Redesigning a minibinder against a LytTr domain protein

A surface that mixes oily side chains, charged groups and exposed backbone poses an awkward chemical problem: a binder has to displace water from the oily parts while leaving the polar parts with suitable partners. The site on this LytTr DNA-binding domain-containing protein from Alicyclobacillus was such a surface, spread over helix, strand and loop.

Target sequence: MTSTILKVDRFPQVGASTMKDVPVLSEIEQVLAEWIPPAASVALAVEERYVRYRPGEWDIRLKPGDPVRTGSVAAHVMQSGRPVETDVDEQVYGVPYHGKGYPLHAPEGQRAALVVILPQQFPRAVSPRRVIVGRDGEVWRPIPVEDIAWFESYDKRTWLHSPQGKFTTIHTLSALEAQLPEGMFLRIHRSYLVNIRWIQTISRDIHGALIVEMRHPFGQRLPVAHGCTRRVREVLGF

Starting 68-residue minibinder: SAYEEIRERVRKVNREAFEQGKSPEETARMLRKELGKLREENPDMPNPELIFRELAVETGVEVWNEAQ

All structures and binding effects described here came from computation rather than experiment. Each candidate was made from the best design so far, called the reference, and compared with it. Every swap was in the binder.

The first candidate carried W64I in helix 3, where Trp64 lay against the target's Val24 and Ile28. The predicted effect on binding was a probable impairment. Ile64 reached only Ile28, and backbone hydrogen bonding to target His105 was rearranged. The smaller side chain probably covered less of the oily patch than the broad indole ring had.

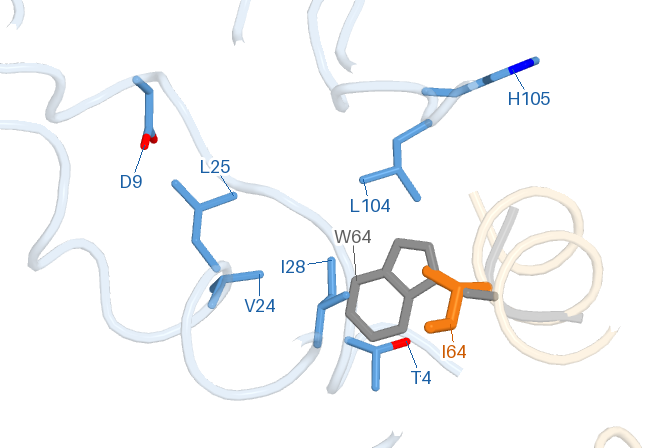
W64I near target Val24, Ile28 and His105, with the old side chain gray, the new one orange and target residues blue. These views use one predicted model apiece and draw its polar contacts as dashes; some don't hold up in repeat predictions, and the text doesn't count them.

V61A shortened a helix 3 valine that rested on the target's Tyr102 and Leu104. Relative to the reference, this variant was predicted to improve binding. Ala61 only grazed target Leu32, Tyr102, Pro103 and Leu104, but binder Ile51 gained contact with target Ala125, and binder Glu54 no longer sat near the like-charged target Glu85. Removing bulk may have let the helix settle more comfortably. V61A was carried forward.

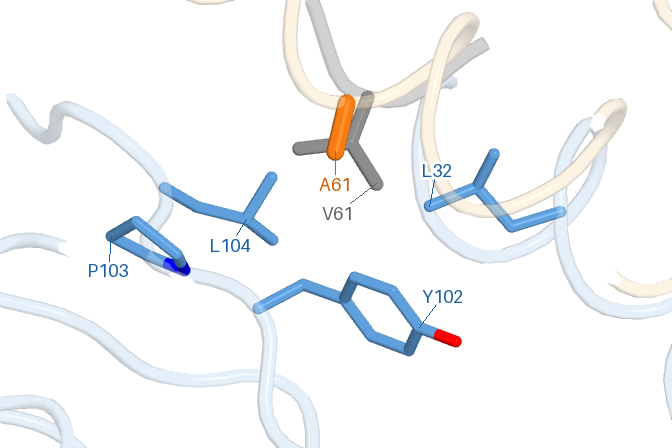
V61A beside target Leu32, Tyr102, Pro103 and Leu104.

I51V and L55Y came together in helix 3, where Ile51 touched target Ala125 and Leu55 had no lasting partner on the target. The model expected binding to rise. The binder shifted, Val51 and Tyr55 both met target Val126, and binder Pro46 reached target Glu182. A smaller side chain one turn from a larger ring may have cradled Val126 well, although neither swap was tested alone. Both joined the reference.

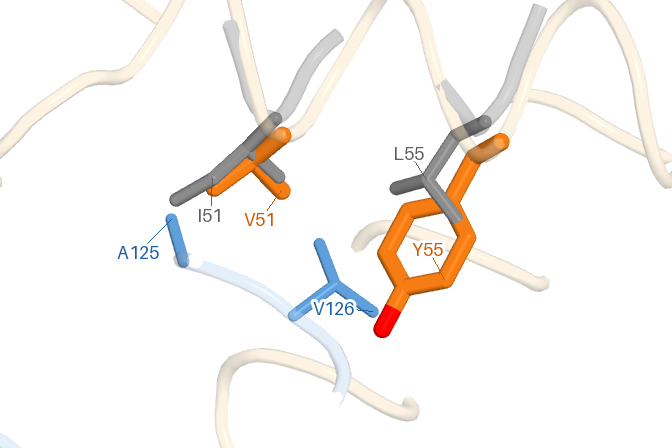
I51V and L55Y beside target Ala125 and Val126.

A17V and F18H changed neighbors in helix 1, neither of which consistently touched the target. The computed verdict was a probable impairment, and a large one. The new residues made no stable contact either, but the binder moved and lost packing elsewhere, including Pro24 on target Val31 and Leu50 on target Phe122. Direct contacts at the swapped positions did not explain the result.

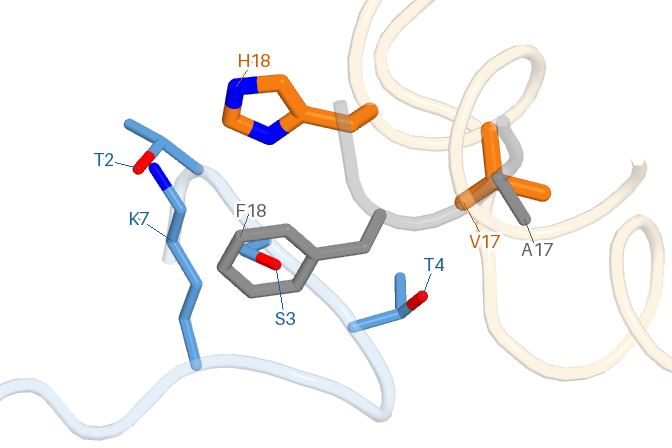
A17V and F18H with target Thr2, Ser3, Thr4 and Lys7, the old binder overlaid on the new pose.

A28G removed the methyl group with which Ala28, in helix 2, touched target Glu34. In the prediction, this variant bound better than the reference. Gly28 made only glancing contact with target Glu34 and Trp35. Glycine usually costs a helix some stability, so the gain may have come from relieved crowding, though no new interaction clearly accounted for it. The reference now held A28G, I51V, L55Y and V61A.

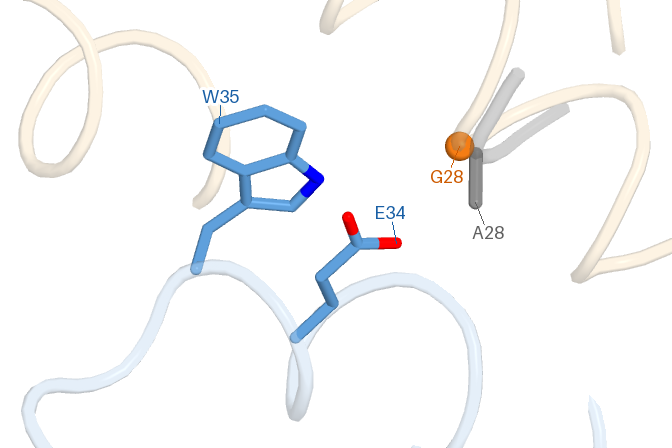
A28G beside target Glu34 and Trp35.

E54V replaced a helix 3 glutamate that by now formed a salt bridge with target Lys100 and leaned on target Val126. The model expected binding to fall sharply, and it could not place the variant with confidence. Valine cannot pair with a lysine's charge and is less suited to a helix, and either shortcoming could have contributed.

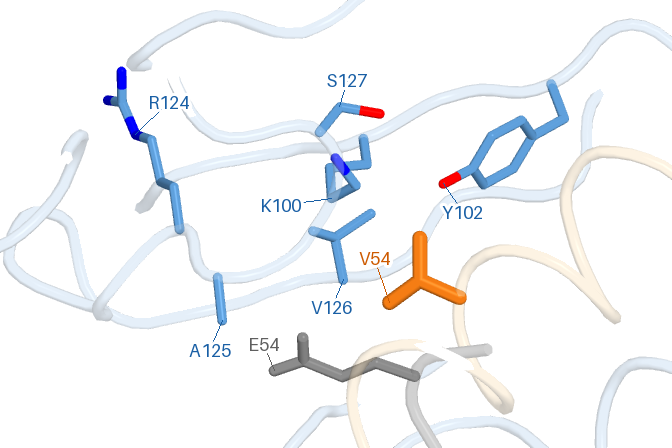
E54V near target Lys100, Tyr102 and Val126.

L50F and V57I enlarged two helix 3 residues. Leu50 nestled against the target loop at Phe122, Pro123 and Ala125, while Val57 touched target Trp35 and Tyr102. The prediction for the pair was a probable severe impairment. Ile57 kept the same partners, but the binder shifted and Phe50 lay against target Pro144 and Asp147 instead. Binder Glu54 and Tyr55 left target Val126, and binder Arg53 lost its hydrogen bond to the target's Glu34 backbone. The extra bulk probably fitted poorly, but neither swap could be singled out.

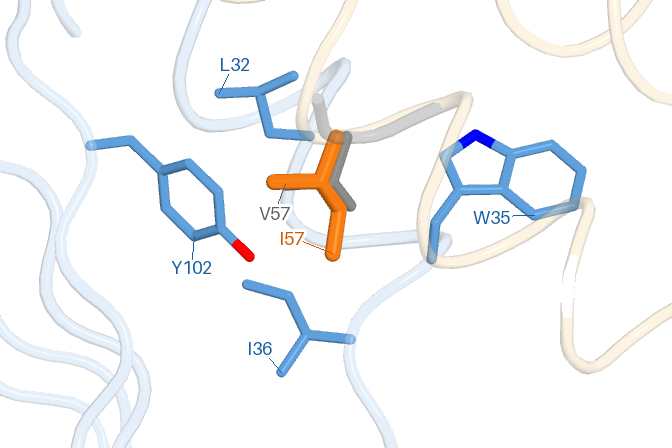
V57I with target Leu32, Trp35, Ile36 and Tyr102, the old binder overlaid on the new pose.

T27S took a methyl group from Thr27 in helix 2, which sat against target Val31. Compared with the reference, modelled binding was greatly reduced. Ser27 had no lasting target contact, and the repositioned binder lost packing on target Phe122 and Val126. Because serine keeps the hydroxyl, the methyl was probably what helped seat this helix.

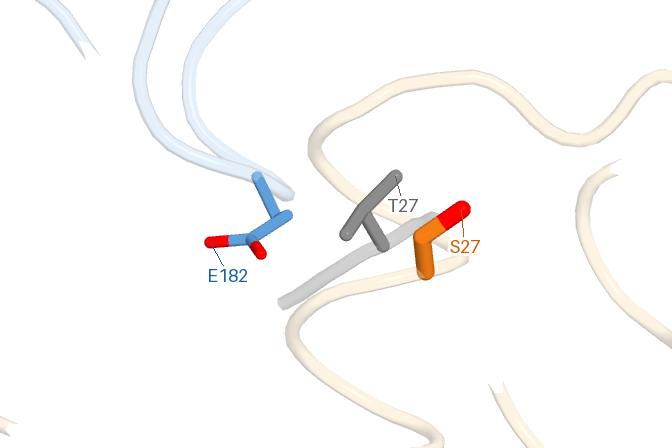
T27S with target Glu182, the old binder overlaid on the new pose.

R32Y exchanged a helix 2 arginine that formed a salt bridge with target Glu34 and lay along target Trp35. Binding was expected to drop steeply. Tyr32 touched both residues and hydrogen-bonded to Glu34, yet the binder moved and gave up contacts with target Phe122, Pro123 and Val126. A rigid, neutral ring apparently could not stand in for a flexible, positive side chain, even with the same neighbors.

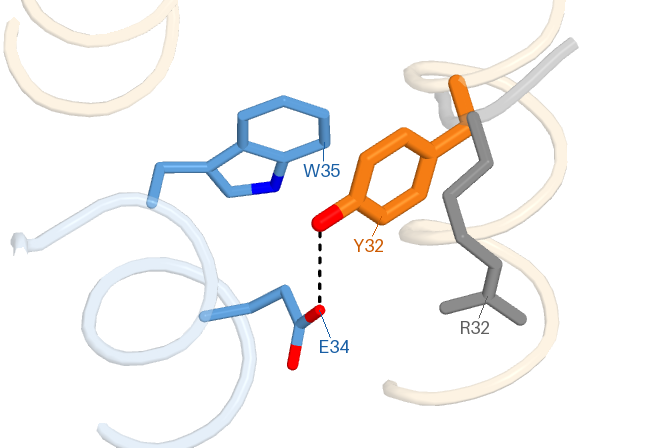
R32Y beside target Glu34 and Trp35.

L31D in helix 2 and F52M in helix 3 altered residues that both pressed on target Trp35. The computed outcome was a probable large impairment. Both replacements still touched Trp35, and Asp31 added a hydrogen bond to it, but binder Arg53 lost its bond to the target's Glu34 backbone and binder Glu54 left target Val126. Stripping water from a carboxylate may have cost more than the new bond repaid, although the methionine's share remained unknown.

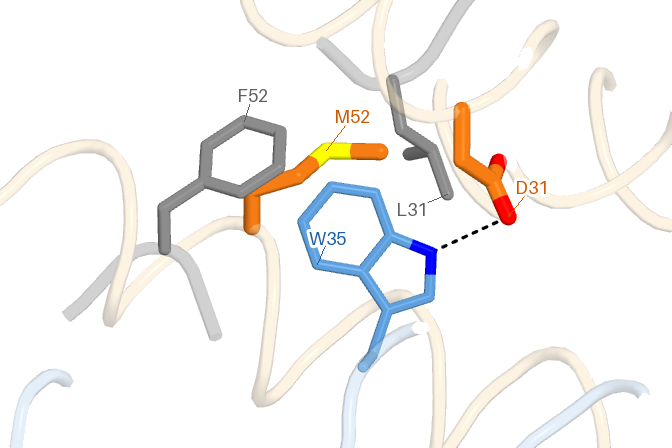
L31D and F52M around target Trp35.

A56K put a long, charged side chain in helix 3, where Ala56 abutted target Trp35. This variant was predicted to bind far more weakly than the reference, and no reliable bound arrangement emerged. A space that suited a methyl group probably had neither room for lysine nor a partner for its charge.

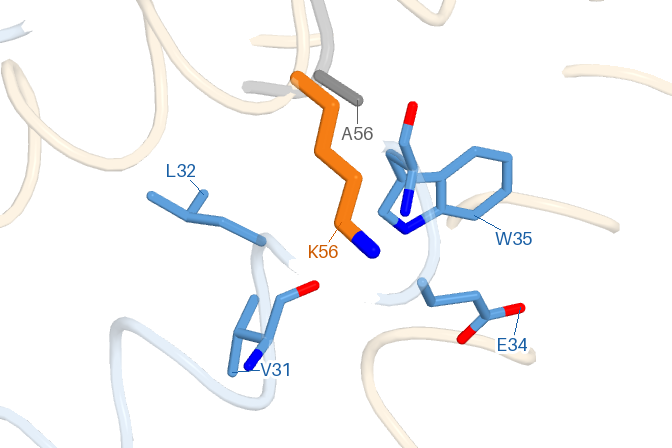
A56K overlaid on the earlier pose, with target Val31, Leu32, Glu34 and Trp35.

V57A trimmed the helix 3 valine that contacted target Trp35 and Tyr102. The model expected binding to fall a long way and found no convincing placement. The same substitution had been favored at position 61, but here it probably left a gap beside the aromatic rings.

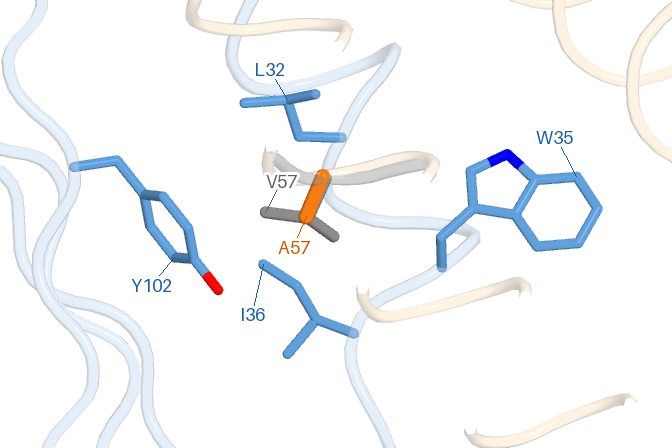
V57A overlaid on the earlier pose, with target Leu32, Trp35, Ile36 and Tyr102.

L50D introduced a charge where binder Leu50 met target Phe122, Pro123 and Ala125. A major impairment was the probable result, according to the model. Asp50 held no steady contact, and binder Val51, Glu54 and Tyr55 all lost target Val126 as the pose changed. Together with the earlier candidate containing phenylalanine, this suggested that the loop preferred a nonpolar side chain of about leucine's shape.

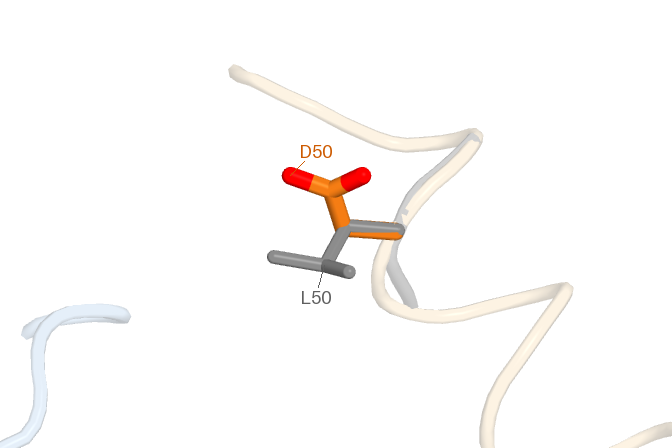
L50D, with the old binder overlaid on the new pose and no target residue near enough to draw.

N65T changed an asparagine near the end of helix 3. Asn65 hydrogen-bonded to the backbone of target Pro103 and His105, rested against target Leu104 and His105, and also bonded to His105 through its own backbone. The swap greatly reduced predicted binding and left the binder's position uncertain. Threonine is polar too, but its short, branched side chain probably could not reproduce the amide's pairing of donor and acceptor.

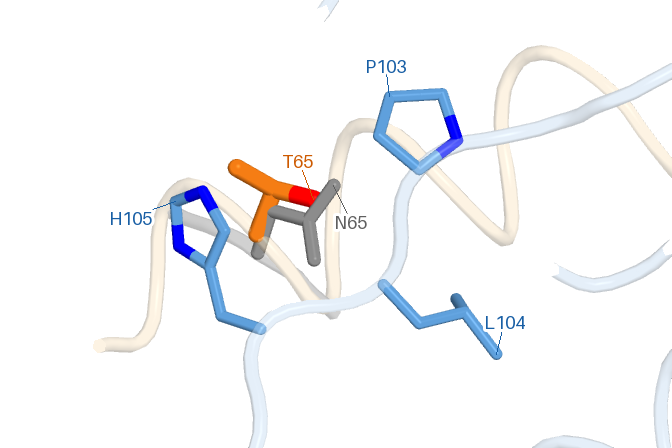
N65T overlaid on the earlier pose, with target Pro103, Leu104 and His105.

N65Q lengthened that same backbone-binding asparagine by one methylene group. The model expected a steep decline in binding. Gln65 still touched target Pro103 and His105, but the hydrogen bonds were gone, and the shifted binder lost packing on target Val24, Phe122 and Val126. The position seemed to need both an amide and the particular reach of asparagine.

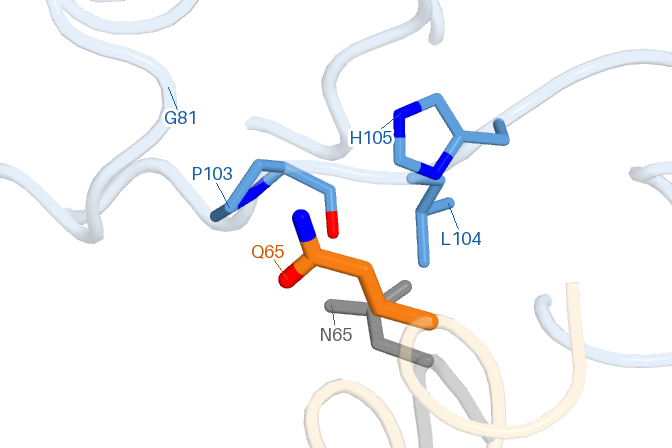
N65Q near target Pro103, Leu104 and His105.

V57F placed an aromatic ring where binder Val57 met target Trp35 and Tyr102. The forecast was a probable severe impairment, with no dependable pose. Phenylalanine probably overfilled the space that alanine had underfilled. Isoleucine had also fared poorly, though only in company with another swap.

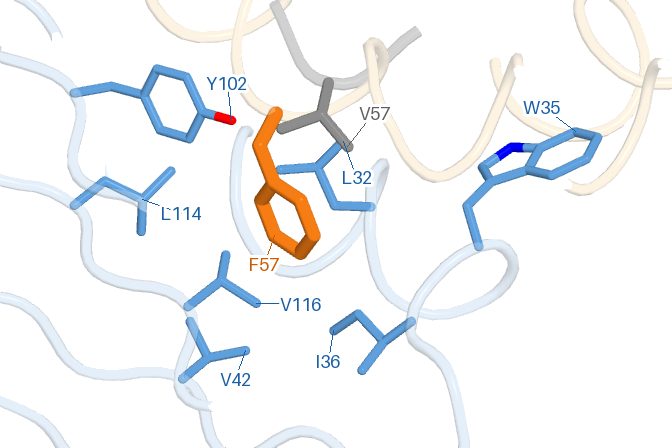
V57F among target Leu32, Trp35, Ile36 and Tyr102.

R53S and E58L were combined in helix 3. Arg53 hydrogen-bonded to the backbone of target Glu34 and Trp35 and lay against that tryptophan, while Glu58 touched target Tyr102. Relative to the reference, computed binding was much weaker, and the complex could not be modelled confidently. Serine was probably too short to replace arginine's backbone bonds, but a cost from the leucine could not be excluded.

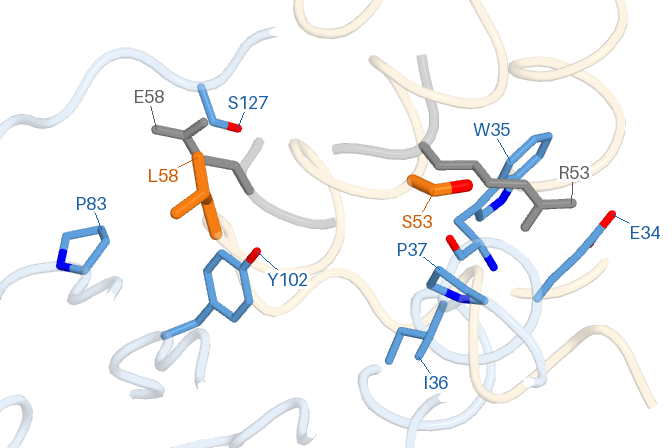
R53S and E58L overlaid on the earlier pose, with target Glu34, Trp35 and Tyr102.

The best design overall carried A28G, I51V, L55Y and V61A, and it was predicted to bind far better than the starting minibinder.

Final sequence: SAYEEIRERVRKVNREAFEQGKSPEETGRMLRKELGKLREENPDMPNPELVFREYAVETGAEVWNEAQ

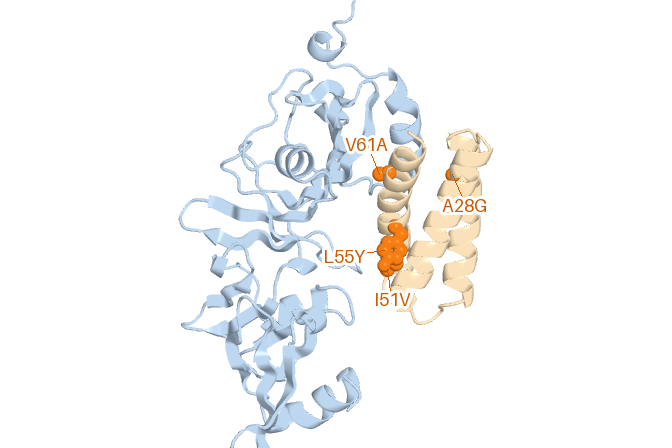
The final complex, with the target pale blue, the binder pale orange and side chains that differ from the start as orange spheres.

The predictions favored a binder that enclosed target Trp35 in closely fitted nonpolar side chains: Leu31, Phe52, a small Ala56 and a medium-sized Val57. On either side, binder Thr27 and the broad Trp64 covered the target helix, while Leu50 and the pair Val51 and Tyr55 held the target loop from Phe122 to Val126. The preferred polar residues matched their partners in charge or reach, with Arg32 facing target Glu34, Glu54 facing target Lys100, and Arg53 and Asn65 bonding to target backbone.

Small side chains were favored at binder positions 28 and 61, even though they touched the target less. The predictions argued against placing charge on the oily patches, resizing Val57, trimming Thr27 or Trp64, giving up either salt bridge, or replacing Asn65 even with a close chemical relative.